The target is a bacterial DUF1971 domain-containing protein: MSAPTPYRSTPVFDQDTLPAALRARHTTKAGVWGVIRVLEGELRLTILEPPSEVVITPGNPAVILPQQPHLVTPLGPMRMQVDFYDEAPN

The starting binder is an antibody Fv with a heavy chain (HC) and a light chain (LC): VH: QITLKESGPTLVKPTQTLTLTCTFSGFSISAIETLVSWIRQPPGKALEWLASILGNTFKNYNPSLKSRLTVTKDTSKNQVVLTMTNMDPVDTATYYCARLRGTGFYYWGQGTLVTVSS VL: DIQMTQSPSSLSTSVGDRVTITCRASQDILDFLAWYQQKPGKAPKLLIYDADDLQSGVASRFSGSGSGTDFTFTISSLQPEDVATYFCQQALLLPITFGQGTKLEIK

Co-folded model of the target and the binder:
């Protein structure tokens, strides 16, 4: 039995290349989960509704629910990637 | 209700510095989720992104114009300010401020035409 | 920089016709693409974001599709009020870049 496979992934971004669109309020599409993986360093995930924050570290990915408003903020040098799934990733 | 309004001079001479102000109503520019950009459009031509500002920590500039641009914000006045040095007639354009959400700019100011001529 | 190339540059067609405009990105931009309508003397109006999501308050005859490098904007049945310039924009990488536009007219 295999885990779900992402249908698409972003390039790897660092603290300089992370798109402005991801640093400000945005969502995934209906029916699309995002999994944020930090490869190096630390990235703060801010969920906007309801408000919460978590710091993402290597090996501890975060899940974005479909249409969930959020943004990400580098906490210094870091590398990260987002994987997109059309079903729940667990 | 959210509005954005550009203000500043409409006529500038070559070599002068242009200062434009975007005034916001209906939301605070200090919110961490709010990205504001300056975008210009020369008459009859494509839009060109100039600069963005997000919160207190992130600014970015179009590399082709970076040496001439400064974007700042004044949270007490709920304003974002663009300064562009060494103006030239090719810089004649309508200047917009706009708010990005996700992949698109969904709130725009009405724009202000800035003419650069002797 | 990511170049956004639109086709056609202009289009003249009749009320009720289906209109198709394409946008090609010089590199993969996933679905980080928006479509705008702009009428003379007015600021752009966002129609489509995330390649295929209709902005709130925008008529259902407008739609978008595509991902990666090739994107399509469609008006299912052209209306008189749709006379405008339409353009795409990518938001994956800075600088944010815009297509040159497609001028749509009614013949």
């Amino acid at each position: 039995m295999s885990a779900p496979t992402p249908y698409r992934s972003t390039p790897v971004f660092d603290q300089d290349t992370l798109p402005a669109a991801l640093r400000a309020r945005h969502t995934t599409k209906a029916g699309v989960w995002g999994v944020i993986r930090v490869l190096e360093g630390e990235l703060r995930l801010t969920i906007l509704e309801p408000p919460s924050e978590v710091v993402i570290t290597p090996g501890n990915p975060a899940v974005i629910l479909p249409q969930q408003p959020h943004l990400v903020t580098p906490l210094g040098p870091m590398r990260m990637q987002v994987d997109f799934y059309d079903e729940a990733p667990n | 209700q959210i509005t954005l309004k550009e203000s500043g001079p409409t006529l500038v001479k070559p070599t002068q510095t242009l200062t434009l102000t975007c005034t916001f109503s209906g939301f605070s520019i200090s919110a961490i989720e709010t990205l504001v950009s300056w975008i210009r459009q020369p008459p009859g031509k494509a839009l060109e992104w100039l600069a963005s500002i997000l919160g207190n920590t992130f600014k970015n500039y179009n590399p082709s114009l970076k040496s001439r641009l400064t974007v700042t914000k004044d949270t007490s006045k709920n304003q974002v300010v663009l300064t562009m040095t060494n103006m030239d007639p090719v810089d004649t354009a309508t200047y917009y401020c706009a708010r990005l959400r996700g992949t698109g700019f969904y709130y725009w100011g009405q724009g202000t035409l800035v003419t650069v001529s002797s | 920089d990511i170049q956004m190339t639109q086709s056609p540059s202009s289009l003249s067609t009749s009320v009720g016709d289906r209109v198709t405009i394409t946008c090609r990105a010089s590199q993969d931009i996933l679905d980080f693409l928006a479509w705008y309508q702009q009428k003379p003397g007015k600021a752009p109006k966002l129609l489509i974001y995330d390649a295929d999501d209709l902005q709130s308050g925008v008529a259902s005859r407008f739609s978008g599709s595509g991902s990666g490098t090739d994107f399509t904007f469609t008006i299912s049945s052209l209306q008189p009020e749709d006379v405008a310039t339409y353009f795409c924009q990518q938001a994956l990488l800075l600088p944010i870049t815009f297509g040159q536009g497609t001028k749509l007219e009614i013949k």

The site centers on a short helical stretch of the target, A20 to R23, and the loop that follows it through R25 to K29. It also takes in R8, on a strand, and the loop residues T10 and F13. Numbering is sequential along each chain shown and follows no antibody scheme. Binder residues carry the prefix HC or LC, and unprefixed residues belong to the target.

In the starting complex, HC L35, HC L100 and LC F32 cover the nonpolar helix residues A20, A21 and L22, while HC L54 and HC F58 lie against R23. Acidic side chains meet the surrounding positive charges: HC E33 pairs with R25, LC D28 with R8, and LC D31, LC D52 and LC D53 with K29. All structures and binding outcomes here are computed predictions, not measurements. Each mutant is made from, and compared with, the best design so far, called the incumbent.

Were the binder to take on LC L93Y, the predicted result would be an improvement in binding. The leucine in this CDR-L3 position only grazes F13, and the tyrosine only grazes P11. Across the interface, HC L35 gains contact with A24, which may reflect a small change in how the Fv sits, but the local contacts do not explain the gain. The mutant becomes the incumbent.

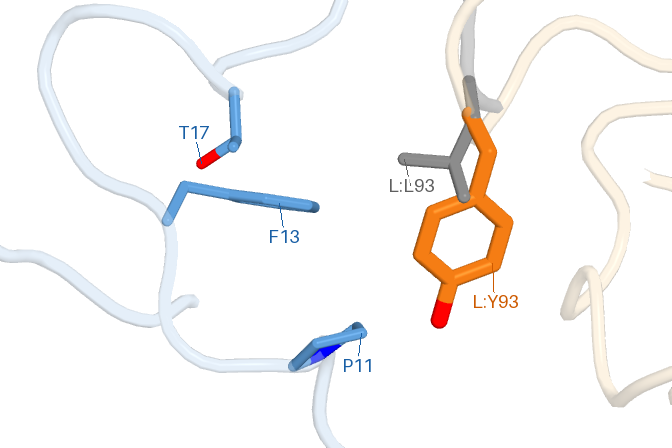
LC L93Y is shown with the old side chain in gray, the new one in orange, and target residues P11, F13 and T17 in blue. Each close-up shows one of several predicted models, with close polar atoms joined by dashes; the text counts only contacts that most of the models share.

HC L35I has no appreciable effect on predicted binding. From its place in CDR-H1, either isomer covers A20 and A24, so the position of the branch seems to matter little against these small alanines. Elsewhere, LC Y93 settles against P11, while HC E33 loses contact with L48 and HC L100 with A21. The incumbent keeps its leucine.

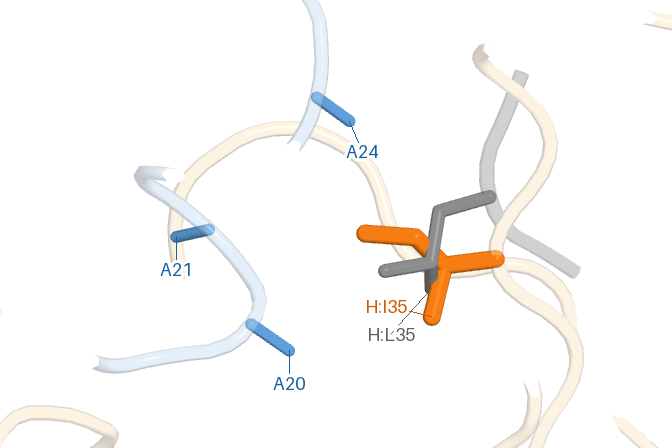
HC L35I is shown beside target residues A20, A21 and A24.

The double mutant HC E33T + LC L30E is predicted to bind far less tightly than the incumbent. Before the change, HC E33 in CDR-H1 forms a salt bridge with R25 and touches L48, and LC L30 in CDR-L1 rests on R8 and T10. The mutant cannot be placed on the target with confidence, so its contacts are unknown. Threonine lacks the charge and reach of glutamate, and a glutamate replacing leucine puts a charge where there was nonpolar packing. Either could be costly, but their effects cannot be separated, and both mutations are dropped.

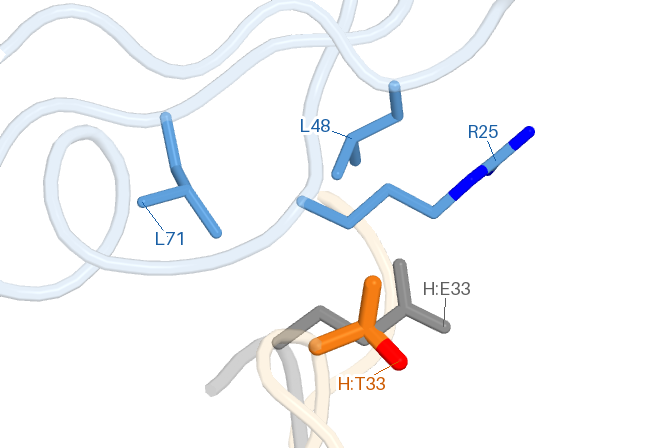
HC E33T, one mutation of the pair, is shown with target residues R25, L48 and L71.

If HC G102I is tested, it is expected to come out behind the incumbent. The incumbent's glycine, in CDR-H3, makes only glancing contact with A21, R25 and H26. Isoleucine presses against H26, and LC D31 gains packing with K29, but HC L100 loses its contact with A20 and LC L92 its contact with P11. A bulky nonpolar group may fit beside this target loop only at some cost to the rest of the interface. The mutation is set aside.

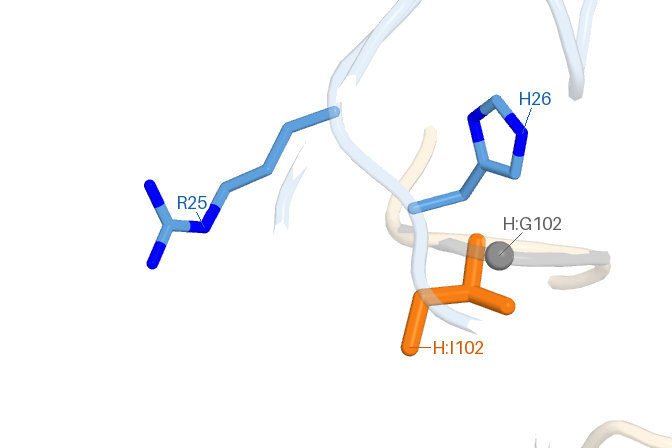
HC G102I is shown next to target residues R25 and H26.

The HC G102L mutant is predicted to lose affinity for the target. Leucine also reaches H26, this time with no contacts changing elsewhere, so neither isoleucine's β-branch nor the contacts it displaces can account for both results. A likelier common cause is that a large hydrocarbon side chain suits this polar stretch poorly, covering it without offering a hydrogen bond partner. The incumbent stands.

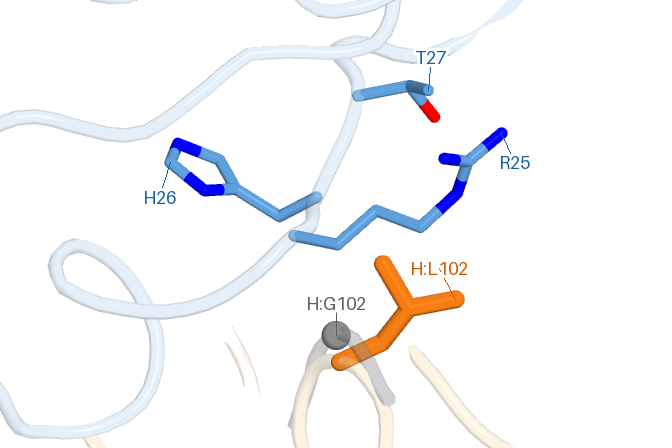
HC G102L is shown with target residues R25, H26 and T27.

Once HC G102N is introduced, the Fv is predicted to become a tighter binder. Where glycine merely brushes the loop, asparagine lies against H26, hydrogen bonds to the backbone of T27, and makes a main-chain hydrogen bond with the backbone of R25. HC R101 also comes into contact with R25, and LC D31 with K29. Asparagine resembles leucine in shape, so the contrast suggests that polarity matters here: an amide can satisfy backbone groups that a hydrocarbon can only cover. This mutant is the new incumbent.

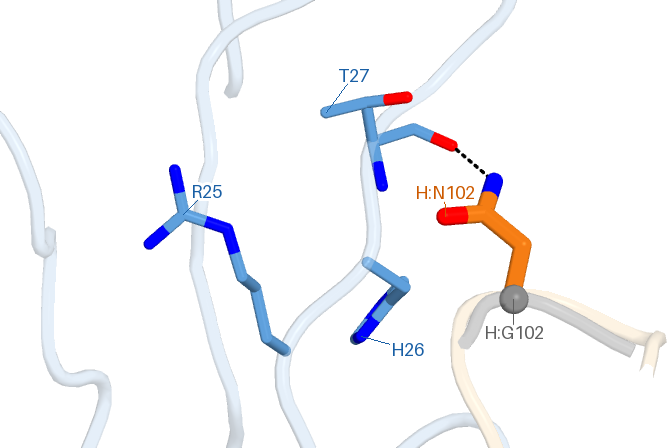
HC G102N is shown with target residues R25, H26 and T27.

Were the binder to take on HC E33W, the expected result would be a loss of binding. Tryptophan preserves the glutamate's packing with R25 and L48, along with its main-chain hydrogen bond to R25, but it cannot form the salt bridge. The backbone hydrogen bond between HC N102 and R25 disappears as well. A large ring is apparently no substitute for a negative charge opposite this arginine, and the glutamate stays.

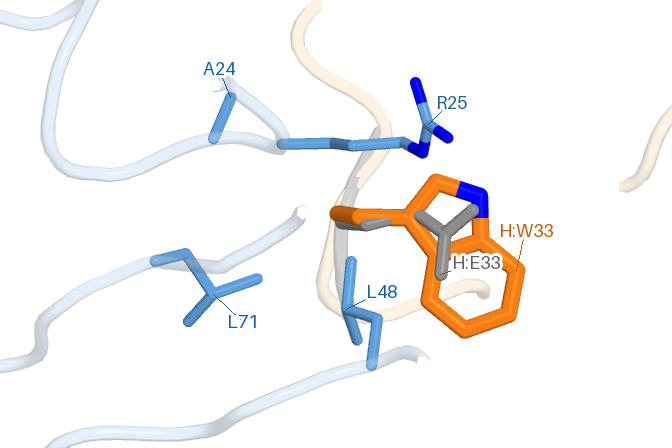
HC E33W is shown among target residues A24, R25, L48 and L71.

HC T34V leaves predicted binding essentially unchanged. The mutation exchanges a hydroxyl for a methyl group in CDR-H1, at a position where neither residue makes lasting contact with the target. LC F32 picks up P19, while LC D31 gives up both its packing and its salt bridge with K29, to no net effect. The threonine is retained.

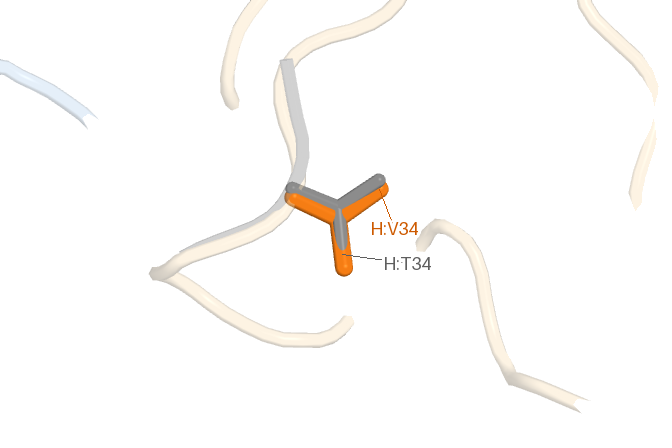
HC T34V is shown with no target residue near enough to be drawn.

Taken as a pair, HC L35E + LC Y93F may well leave the Fv binding as tightly as the incumbent, according to the prediction. Glutamate gives up the leucine's hold on A20 and barely reaches A24, but HC L54 now meets A20 and perhaps compensates. Phenylalanine rests on P11 just as the tyrosine does in the incumbent, which suggests that this contact needs no hydroxyl. Opposing effects of the two mutations cannot be excluded, and neither is carried forward.

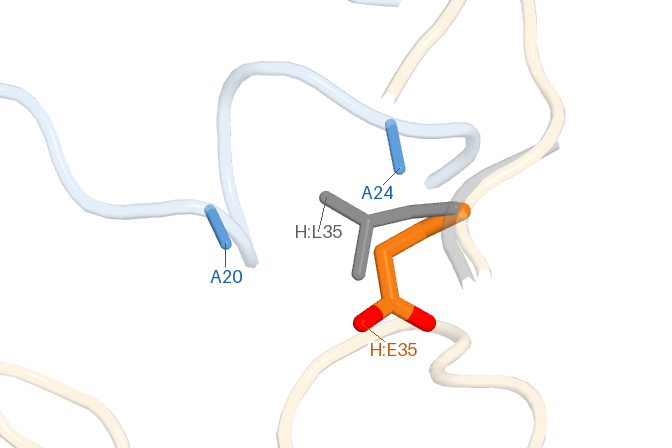
HC L35E, one mutation of the pair, is shown with target residues A20 and A24.

If LC D50L is tested, its predicted binding puts it behind the incumbent. In this CDR-L2 position, both residues hydrogen bond to K29 through the backbone. Leucine adds packing against the lysine, and new contacts appear between HC I32 and L71 and between HC T103 and A21. The mutation nevertheless removes a carboxylate from the acidic cluster around K29. The aspartate probably contributes electrostatically even without a direct salt bridge, and it remains in place.

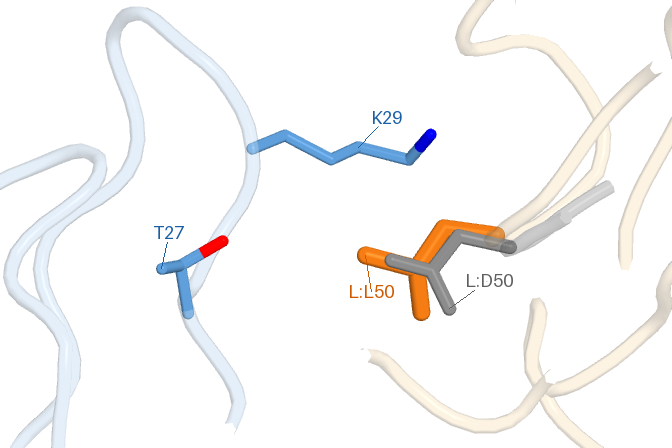
LC D50L is shown beside target residues T27 and K29.

The HC Y106D + LC L94Y mutant is predicted to gain affinity for the target. HC position 106, in CDR-H3, has no persistent target contact before or after the change. LC L94 in CDR-L3 has none either, but the tyrosine replacing it lies along T17, L18, P19 and A20 and hydrogen bonds to the backbone of L18 and A20. LC D31 also gains a salt bridge with R8. Tyrosine suits this junction of loop and helix, offering a ring for packing and a hydroxyl for exposed peptide groups. The contacts point toward the tyrosine, but neither mutation is examined alone, so the gain belongs to the pair. Both enter the incumbent.

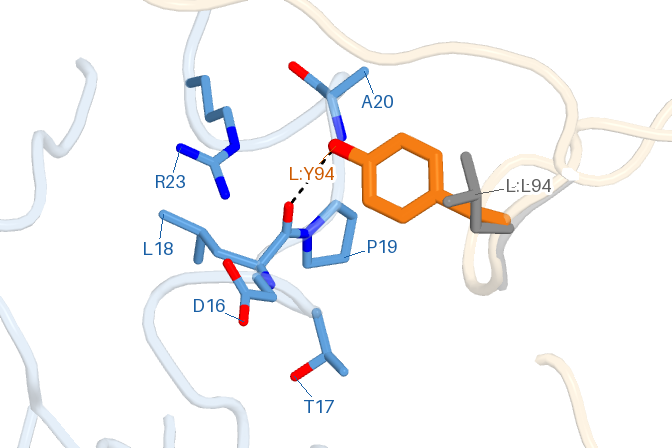
LC L94Y, one mutation of the pair, is shown with target residues D16 to A20 and R23.

Once LC F32W is introduced, the modeled Fv becomes neither a tighter nor a weaker binder. Tryptophan in this CDR-L1 position covers the same nonpolar patch as phenylalanine, made of P19, A21 and L22, while LC D31 loses its salt bridge with K29. The larger ring fits but finds no new partner, and the incumbent keeps phenylalanine.

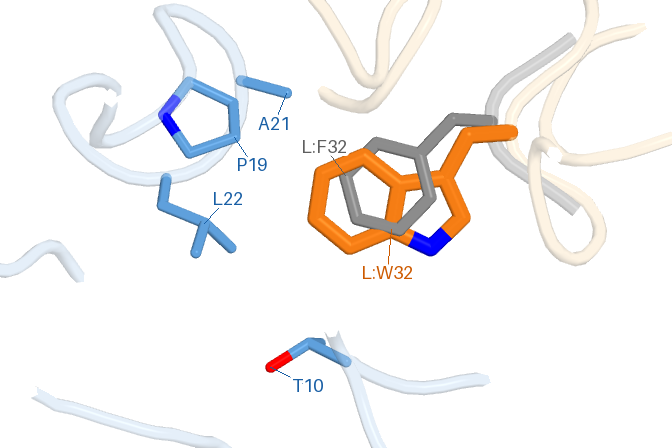
LC F32W is shown with target residues T10, P19, A21 and L22.

Were the binder to take on LC D52E, no real change in binding would be expected. The longer CDR-L2 side chain keeps the salt bridge with K29 and adds some packing against it. The charge seems to be what counts, and either acid supplies it. The mutation is not adopted.

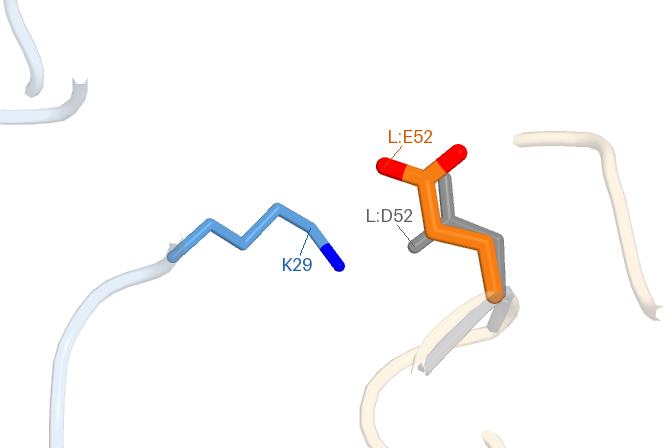
LC D52E is shown opposite target residue K29.

HC F58H has little or no effect on computed binding. Histidine, like phenylalanine, lays a flat ring against R23 from CDR-H2, and it adds a hydrogen bond to that residue. HC I32 gains contact with L71, and the salt bridge from LC D31 to K29 is lost. A new hydrogen bond often just replaces one made to water, which may be why this one brings no advantage. The incumbent is unchanged.

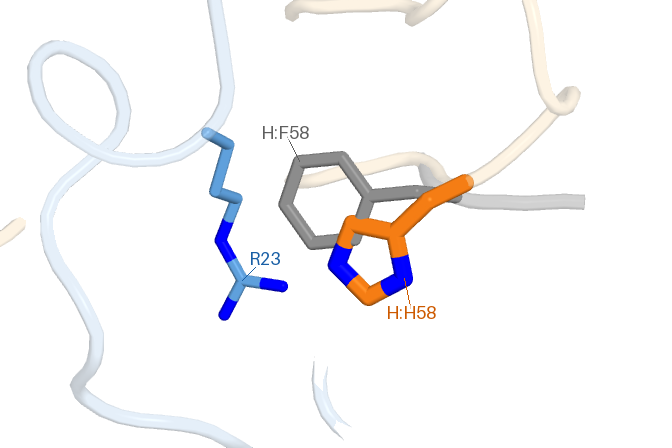
HC F58H is shown against target residue R23.

Taken alone, the LC L30I mutant may well match the incumbent in predicted affinity. Isoleucine sits on R8 and T10 as leucine does, so either aliphatic residue appears to serve. Nearby, LC D28 forms a salt bridge with R8, while LC D31 loses its bridges to R8 and K29, suggesting that the acids of CDR-L1 can partly stand in for one another. The leucine is kept.

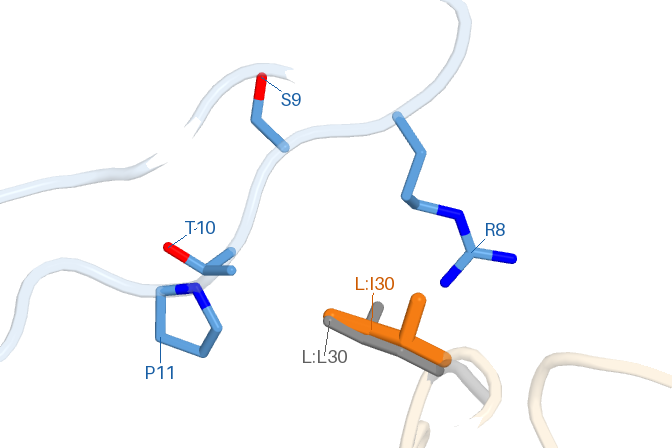
LC L30I is shown with target residues R8, S9, T10 and P11.

If HC N102S is tested, it is expected to come out level with the incumbent. Serine keeps the main-chain hydrogen bond with R25 but lacks the asparagine's contacts with H26 and T27, which therefore look dispensable. What serine and asparagine share, unlike isoleucine and leucine, is a compact polar side chain and that backbone bond. Glycine makes the bond in the starting complex but not after LC L93Y, perhaps because it is too flexible to hold it reliably. Asparagine stays.

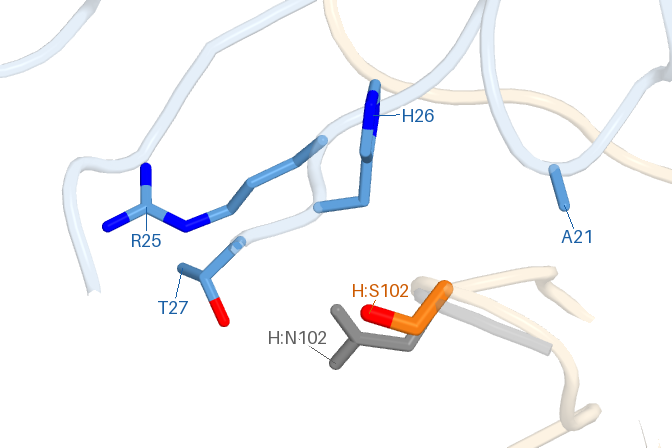
HC N102S is shown with target residues A21, R25, H26 and T27.

The best design of the series carries HC G102N + HC Y106D + LC L93Y + LC L94Y. It is predicted to bind far better than the starting Fv, and its interface is modeled with confidence.

Its sequence is: VH: QITLKESGPTLVKPTQTLTLTCTFSGFSISAIETLVSWIRQPPGKALEWLASILGNTFKNYNPSLKSRLTVTKDTSKNQVVLTMTNMDPVDTATYYCARLRNTGFDYWGQGTLVTVSS VL: DIQMTQSPSSLSTSVGDRVTITCRASQDILDFLAWYQQKPGKAPKLLIYDADDLQSGVASRFSGSGSGTDFTFTISSLQPEDVATYFCQQALYYPITFGQGTKLEIK

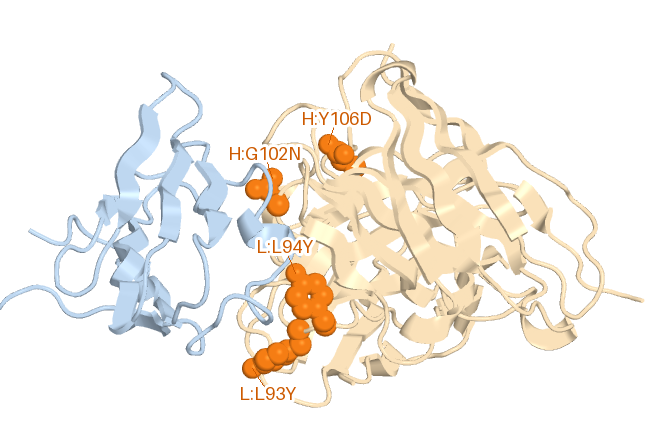
The whole final complex is shown with the target in pale blue, the binder in pale orange, and the side chains that differ from the start as orange spheres.

Against this target, the predictions favor nonpolar cover for the helix and acidic partners for the basic residues around it. HC L35, HC L100 and an aromatic residue at LC 32 cover the region from P19 to A24, while HC L54 and a ring at HC 58 meet R23. Leucine or isoleucine at LC 30 serves for R8 and T10, and LC L92 covers P11 and F13. An aromatic residue is preferred to leucine at LC 93. Tyrosine at LC 94, assessed only together with aspartate at HC 106, extends the interface along T17 to A20. On the polar side, the predictions favor glutamate at HC 33 for R25, asparagine or serine at HC 102 beside the loop backbone, and acids at LC 50, LC 52 and LC 53 around K29. The salt bridge from LC D31 to that lysine appears expendable.

The changes to avoid are those that trade charge or polarity for hydrophobic bulk at HC 33 and LC 50, a large aliphatic residue at HC 102, and the combination HC E33T + LC L30E. Conservative exchanges at established contacts are predicted to be tolerated but to add little, even when they bring extra packing or a new hydrogen bond.